Engineer: The site on this Panagrolaimus ferroxidase is largely a sheet surface, where valines and a tryptophan lie among polar and positively charged side chains. An antibody has to cover the greasy parts while replacing the hydrogen bonds that the polar ones make with water.

The target sequence is MLASLRPMCSQWSLFLKRSSCQITTFNQNDYERVAEDTLEHLYDYLDQLPEQVDVEPEYDCSYAMGVFTAKISNKVGTYVINKQSPNRQIWLSSPYSGPKRYDFIDKKWIYSHDNVSMHSLLQKEFEKIFGNDKIRIIQLEKDLAKRV

The starting antibody Fv is VH: QVQLQQSDAELVKPGASVKISCKASGYDFTGNDMHWAKQKPEQGLEWIGYIDTSSGKSKYNEKFKGKATLTADKSSSTAYMQLNSLTSEDSAVYFCKRDGFIHWGQGTTLTVSS VL: DIQMTQSPASLSVSVGETVTITCRASENIDNNLAWYQQKQGKSPQLLVYAVFVRKDGVPSRFSGSGSGTQYSLKINSLQSEDFGSYYCQHELSDSETFGGGTRLEIK

Here is the predicted structure of the unmutated complex.
Amino acid sequence: MLASLRPMCSQWSLFLKRSSCQITTFNQNDYERVAEDTLEHLYDYLDQLPEQVDVEPEYDCSYAMGVFTAKISNKVGTYVINKQSPNRQIWLSSPYSGPKRYDFIDKKWIYSHDNVSMHSLLQKEFEKIFGNDKIRIIQLEKDLAKRV
Amino acid sequence: QVQLQQSDAELVKPGASVKISCKASGYDFTGNDMHWAKQKPEQGLEWIGYIDTSSGKSKYNEKFKGKATLTADKSSSTAYMQLNSLTSEDSAVYFCKRDGFIHWGQGTTLTVSS
Amino acid sequence: DIQMTQSPASLSVSVGETVTITCRASENIDNNLAWYQQKQGKSPQLLVYAVFVRKDGVPSRFSGSGSGTQYSLKINSLQSEDFGSYYCQHELSDSETFGGGTRLEIK
Repeated sequence: MLASLRPMCSQWSLFLKRSSCQITTFNQNDYERVAEDTLEHLYDYLDQLPEQVDVEPEYDCSYAMGVFTAKISNKVGTYVINKQSPNRQIWLSSPYSGPKRYDFIDKKWIYSHDNVSMHSLLQKEFEKIFGNDKIRIIQLEKDLAKRV
Repeated sequence: QVQLQQSDAELVKPGASVKISCKASGYDFTGNDMHWAKQKPEQGLEWIGYIDTSSGKSKYNEKFKGKATLTADKSSSTAYMQLNSLTSEDSAVYFCKRDGFIHWGQGTTLTVSS
Repeated sequence: DIQMTQSPASLSVSVGETVTITCRASENIDNNLAWYQQKQGKSPQLLVYAVFVRKDGVPSRFSGSGSGTQYSLKINSLQSEDFGSYYCQHELSDSETFGGGTRLEIK
């Protein structure tokens, strides 16, 4: 974004560019783009996960209207991850760890109570469910960080 | 199995104070806010506020500021709500609720009677 | 503060009927809405959240819909165990507000 824009910092404000460009706020448009990108990539990966791991017949993922769901099995239950646009958050309902509310901080979705990212928590929980050598949710976080 | 166990029903006189407890088990108590709600007989639910069980910080519905005080004890995994200067309008069932939608305490009935 | 207006306040219906309960928010709540059932003397029980996501174990005769400021809970083919009170709730990170409730009674 900064490279493609000749922002208000370009000519006369190169001196000010250091001080002002570093204070750029995470606005509603940034939130909508990053949150949508996050959930679409989670859906794409988890919808294709059965190609790499054994899943129960009821395994099913969906993403619509800002709400991602992943039913793992009747015994494990359902993960729900949804946009919370007025708060610029993503909310997780995990059948294991319960509710988490994430803010986008330093290119990661962070839960303020424990400073653990959403992708890290999902990586650990899915490793417990399916085995640790095949789950790559944390790679989605690394890839997201390169795009933002 | 997540469980929120509230203290027993209370019968108190006007002007007194009461402290209702909510003991959590089956999850990391400091990992989620604890909410409280009031329900008068045959009426709807009112949100009282929440406490951040990790920091001890609280937020209140304006209607309940000065009436309710929320605290938490990490070592016993217990949240508390104190209600002060009780009147007959405070007679209700009070619920604790884990942040999210699923886990509620069983309710504590408070009766304020002269 | 966001106001939640729930209607109807009460309904008297027979087993087998289809019921729709509505909840209107005073401003856009971006699909942050849940529905609860409450039996007399019990705590509320979650039915639906995120507008249309049924909690695991909730029968498919319960369905949620809506967007923006207008939301509905539909109960198809009402069963005897469905009588009780129903509440909507919006949930933002810093507050919660409940609808006034709908009492569903046997006709």

Analyst: Every structure and binding effect here is a computed estimate, plausible but unmeasured. Numbering runs sequentially along each chain. Antibody residues are labelled heavy or light, and all others belong to the target. At the start, the light chain covers Met65, Val67, Val80 and Pro86, while the heavy chain reaches Pro99, Arg101, Tyr111 and His113.

Engineer: Take histidine in place of heavy Thr30, with tyrosine in place of light Asp30. Is that mutant a stronger binder?

Analyst: No, it is predicted to be weaker. In CDR-H1, heavy Thr30 hydrogen-bonds to His113 through its backbone, whereas the histidine only grazes that residue. In CDR-L1, the tyrosine keeps the aspartate's contact with Pro86 and adds Ser85. The added packing may not repay the lost bond, though the edits can't be separated. The starting design remains the current lead.

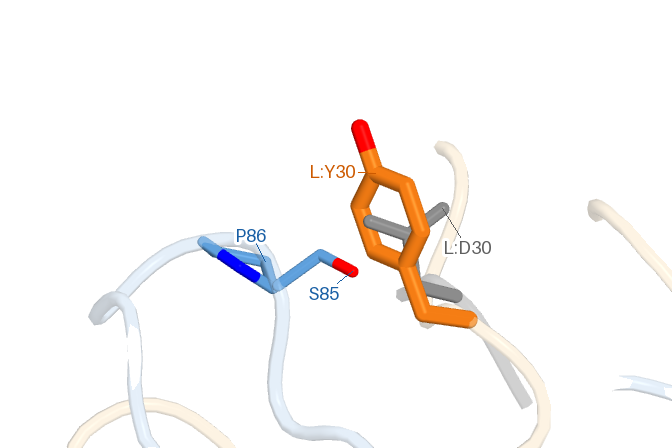
Tyrosine in place of light Asp30 beside target Ser85 and Pro86, with the old side chain gray, the new one orange and target residues blue. The close-ups each come from a single predicted structure, whose polar contacts are dashed; the discussion ignores those that don't recur across predictions.

Engineer: Which way does binding move with threonine in place of light Asn31?

Analyst: Upward: predicted binding improves. This CDR-L1 asparagine merely brushes Met65. Threonine rests against Val67 and Asn82 and hydrogen-bonds to Asn82 and the Lys83 backbone. With both a methyl and a hydroxyl, it probably suits this junction of greasy and polar surface. Light Asp56 loses its bond to the Thr78 backbone, but the mutant becomes the current lead.

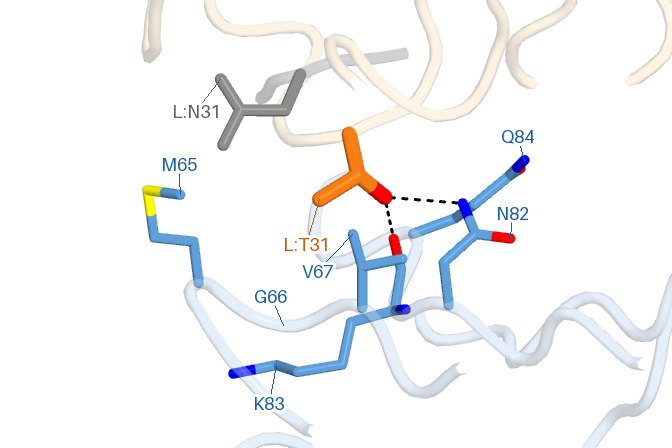
Threonine in place of light Asn31, with target Met65, Val67, Asn82 and Lys83.

Engineer: Would lysine in place of heavy Asn32, with glutamine in place of light Asp30, hurt the grip?

Analyst: Yes, it is expected to weaken binding greatly. In the current lead, heavy Asn32 lies against Pro99 and hydrogen-bonds to its backbone, while light Asp30 bonds to Ser85 and touches Pro86. The mutant has no reliable modelled pose, so its contacts are unknown. A lysine near Lys100 and Arg101 could be repelled, but that is conjecture. Neither edit is kept.

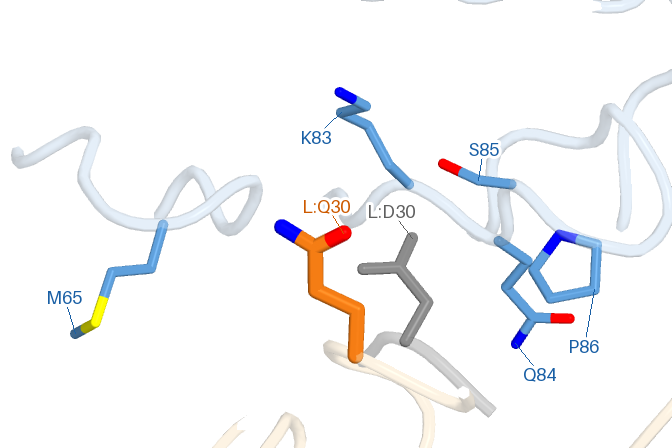
Glutamine in place of light Asp30, laid onto the current lead's pose near target Gln84, Ser85 and Pro86.

Engineer: What does asparagine in place of light Asp30, with aspartate in place of light Ser93, do to the interaction?

Analyst: It loosens the predicted interaction sharply. The asparagine still meets Pro86 but lacks the Ser85 hydrogen bonds, and light Thr31 loses its packing on Asn82. In CDR-L3, the serine only skims Asn87, while the new aspartate bonds to it through the binder's backbone. A less settled CDR-L1 may contribute, but the contacts don't fully explain so large a drop. The current lead stays.

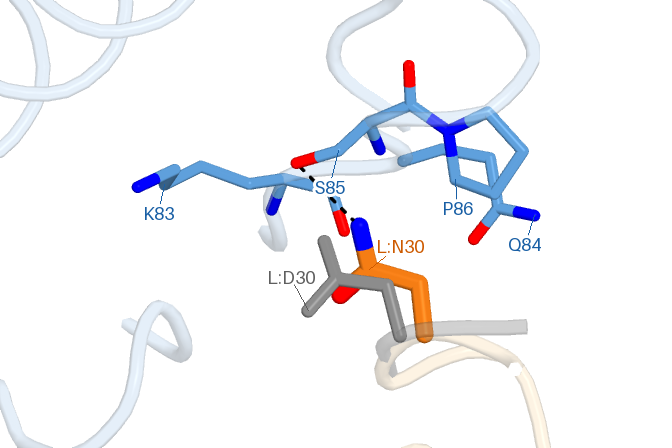
Asparagine in place of light Asp30, near target Gln84, Ser85 and Pro86.

Engineer: With glutamate in place of heavy Asp99 and arginine in place of light Asp94, is the binder stronger?

Analyst: Yes, stronger in the prediction. The longer CDR-H3 acid keeps the salt bridge to Arg101. Light Asp94, in CDR-L3, has no stable contact, whereas the arginine lies against Arg101 despite their like charges. Heavy Asp33 gains a salt bridge to Arg101, and light Glu91 loses its own. Arginines can stack when nearby acids offset their charge, which may apply here. Neither edit earns the credit alone, and both enter the current lead.

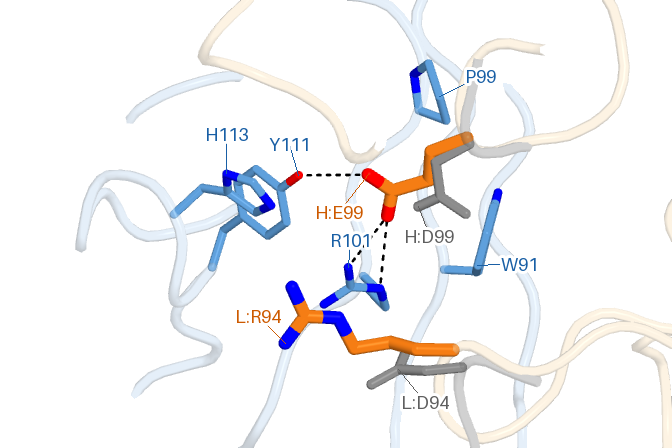
Glutamate in place of heavy Asp99 and arginine in place of light Asp94, around target Trp91 and Arg101.

Engineer: In which direction does binding go with arginine in place of heavy Asn32 and threonine in place of heavy Gly100?

Analyst: Steeply downward, by the prediction. Heavy Asn32 holds Pro99, and the CDR-H3 glycine sits just within reach of Trp91 and Pro99. The mutant gives no trustworthy pose to compare. Both edits add bulk near Pro99, so crowding is possible, as is charge repulsion. Both are dropped.

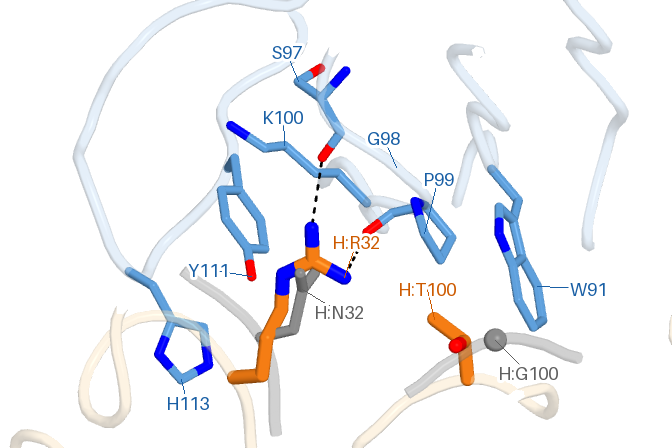
Arginine in place of heavy Asn32 and threonine in place of heavy Gly100, near target Trp91, Pro99 and Lys100.

Engineer: Would the grip suffer with glutamine in place of heavy Gly31 and glycine in place of light Asp30?

Analyst: No, it is predicted to improve. The CDR-H1 glutamine keeps the glycine's backbone bond to Tyr111 and adds a hydrogen bond to Lys100. Light Gly30 gives up the Ser85 bonds and only brushes Gln84 and Pro86, so those bonds appear dispensable. The new Lys100 contact could be responsible, or glycine may let CDR-L1 settle better. The pair joins the current lead.

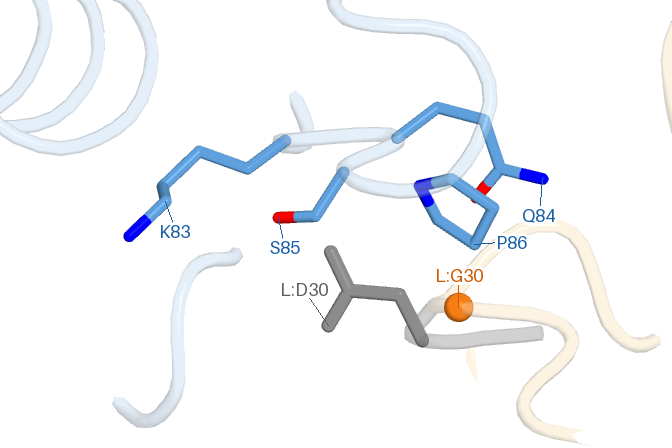
Glycine in place of light Asp30, near target Gln84, Ser85 and Pro86.

Engineer: Say what valine in place of light Leu92 does to the interaction.

Analyst: It loosens the modelled interaction. Both side chains meet Pro86 from CDR-L3, so the differences lie elsewhere. Light Glu91 takes over a salt bridge to Arg101 from heavy Asp33, which bonds to His113 instead. Heavy Glu99 comes off Trp91, and light Asn32 loses its bond to Asn82. The shorter, beta-branched valine may seat the antibody differently. Leucine stays.

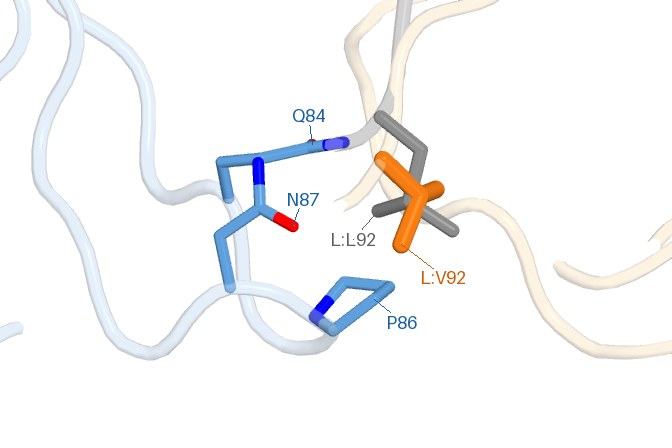
Valine in place of light Leu92, with target Gln84, Pro86 and Asn87.

Engineer: Does asparagine in place of heavy Arg98, with tryptophan in place of light Gly30, make a stronger binder?

Analyst: No, the predicted binding is much weaker. The CDR-H3 arginine lightly touches Ser97, Gly98 and Pro99, and asparagine makes no lasting contact. Tryptophan covers Ser85 and Pro86, which glycine largely leaves open, but light Ile29 loses its backbone bond to Gln84. Heavy Asp52 also leaves His113, and heavy Glu99 leaves Trp91. The ring may displace CDR-L1, or the arginine may support its own loop. The current lead is unchanged.

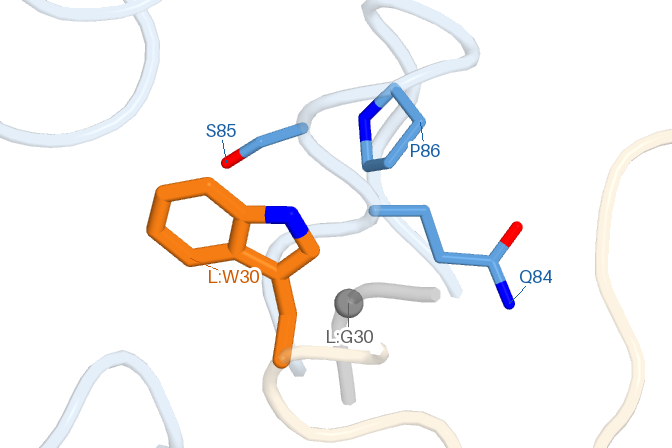
Tryptophan in place of light Gly30, with target Gln84, Ser85 and Pro86.

Engineer: Which way does binding shift with arginine in place of light Tyr49?

Analyst: No real shift is predicted. This framework tyrosine lies against Val80, and so does arginine, presumably through its hydrocarbon stem. An aromatic ring seems unnecessary here. With nothing gained, tyrosine stays.

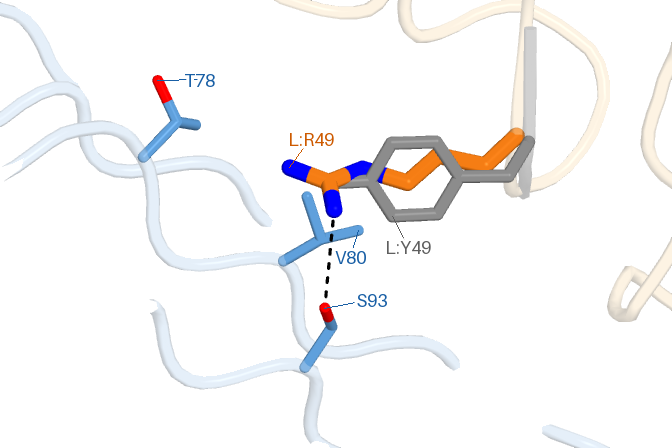
Arginine in place of light Tyr49, near target Thr78, Val80 and Ser93.

Engineer: Would lysine in place of light Tyr49, with proline in place of light Asp56, hurt the grip?

Analyst: Yes, it would weaken predicted binding severely. Lysine keeps the Val80 contact and adds a hydrogen bond to the target's Ser93. Light Asp56, in CDR-L2, grazes Gly77 and Thr78, while proline has no steady contact. Farther off, heavy Asp52 loses His113 and heavy Glu99 loses Trp91. Since arginine is tolerated at light 49, proline's backbone constraint is a suspect, but lysine isn't cleared. Neither is carried forward.

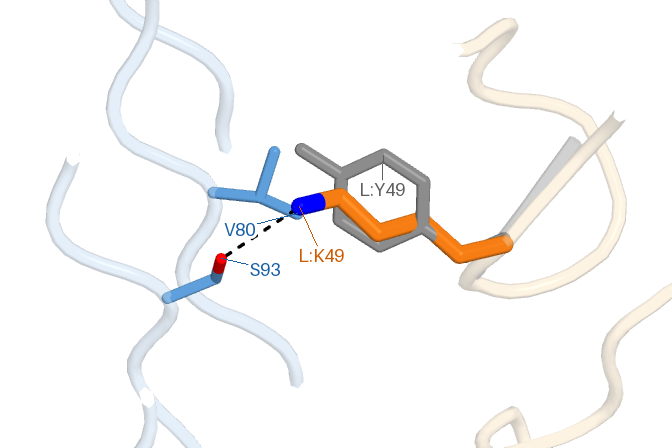
Lysine in place of light Tyr49, with target Val80 and Ser93.

Engineer: What happens to the interaction with asparagine in place of heavy Asp33 and glutamate in place of heavy Asp52?

Analyst: It loosens in the prediction. Neutral asparagine forfeits the CDR-H1 salt bridge to Arg101 and only brushes His113. In CDR-H2, heavy Asp52 hydrogen-bonds to His113, but glutamate finds no stable partner. Contacts from heavy Glu99 to Trp91 and from light Asn32 to Asn82 and Gln84 also suffer. Charge may matter at the first position and length at the second. Both aspartates remain.

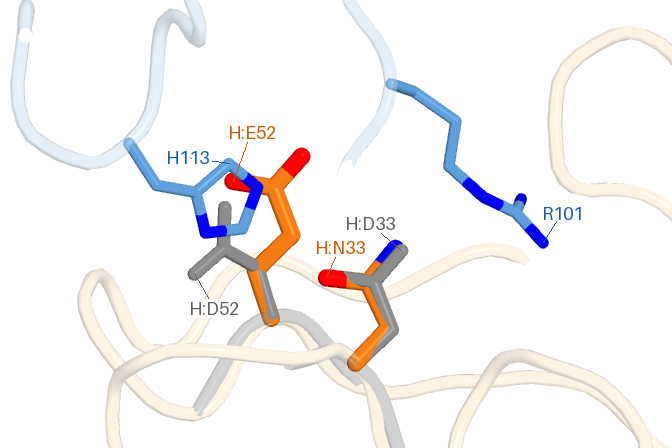
Asparagine in place of heavy Asp33 and glutamate in place of heavy Asp52, with target Arg101 and His113.

Engineer: Is the binder stronger with alanine in place of light Val53?

Analyst: No, it is predicted to be about equivalent. This CDR-L2 valine touches Thr69 and Val80, and alanine keeps only Val80. Heavy Asp52 loses its His113 bond, while light Asp56 regains the Thr78 backbone. The Thr69 contact seems to add little. The current lead keeps valine.

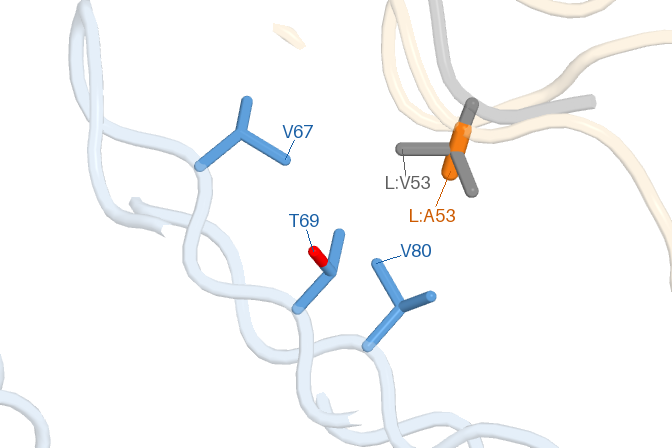
Alanine in place of light Val53, near target Val67, Thr69 and Val80.

Engineer: Where does binding go with valine in place of heavy Asn32 and tryptophan in place of light Ala50?

Analyst: Downward: computed binding deteriorates greatly. Valine still touches Pro99, but its side chain cannot hydrogen-bond to the backbone there. In CDR-L2, alanine fits against Val67 and Asn82. Tryptophan additionally reaches Val80 and Trp91 and bonds to the target's Ser93, yet light Ile29 and light Thr31 lose their backbone bonds to Gln84, and heavy Glu99 leaves Trp91. The ring may wedge the surfaces apart, though the valine could matter as much. Both edits are set aside.

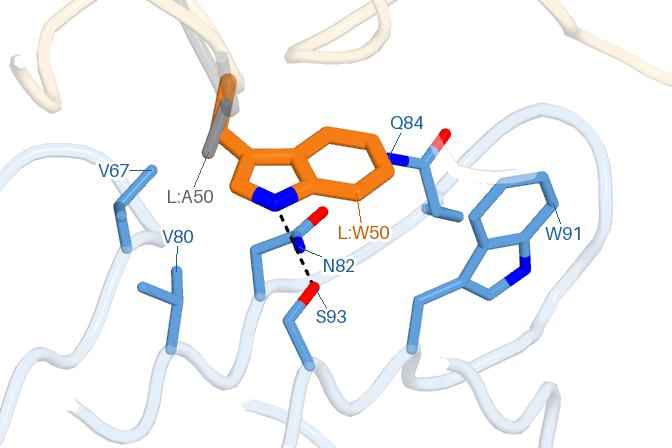
Tryptophan in place of light Ala50, among target Val67, Val80, Asn82, Trp91 and Ser93.

Engineer: Which design is best overall?

Analyst: The current lead, carrying heavy Gln31 and Glu99 with light Gly30, Thr31 and Arg94. It is predicted to bind far better than the starting design, with a confidently modelled interface.

Its sequence is VH: QVQLQQSDAELVKPGASVKISCKASGYDFTQNDMHWAKQKPEQGLEWIGYIDTSSGKSKYNEKFKGKATLTADKSSSTAYMQLNSLTSEDSAVYFCKREGFIHWGQGTTLTVSS VL: DIQMTQSPASLSVSVGETVTITCRASENIGTNLAWYQQKQGKSPQLLVYAVFVRKDGVPSRFSGSGSGTQYSLKINSLQSEDFGSYYCQHELSRSETFGGGTRLEIK

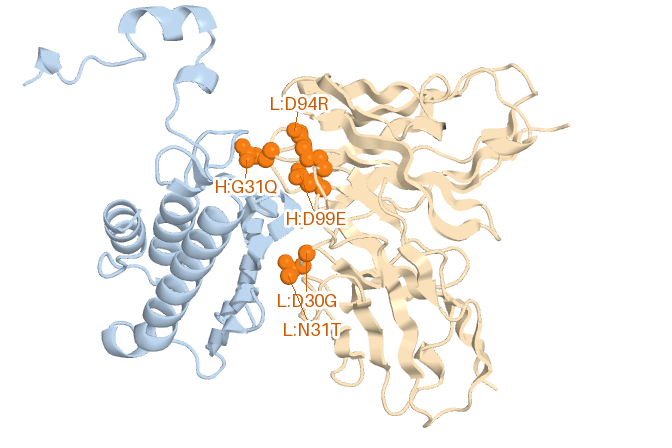
The whole final complex, with the target pale blue, the binder pale orange and side chains that differ from the start as orange spheres.

Engineer: So what does this target want from a binder?

Analyst: The predictions favor a close polar fit along Asn82 to Gln84. The clearest single gain is a small side chain that both packs and hydrogen-bonds, threonine at light 31, flanked by light Ile29 and Asn32 bonding to Gln84. Nearby, light Ala50 and Phe52 cover Val67, and Pro86 is better served by leucine than valine at light 92. Light 49 and 53, over Val80, allow some variation.

On the heavy chain, the favored arrangement has acids at 33 and 99 around Arg101, with light Arg94 alongside. Heavy Gln31 reaches Lys100, heavy Asp52 meets His113, and the compact amide of heavy Asn32 holds the Pro99 backbone.

The predictions argue against replacing heavy Asn32, putting large rings at light 30 or 50, or putting proline at light 56, although all of that evidence comes from paired edits. Above all, they discourage buying extra local contact at the cost of the hydrogen bonds around Gln84 and the packing on Trp91.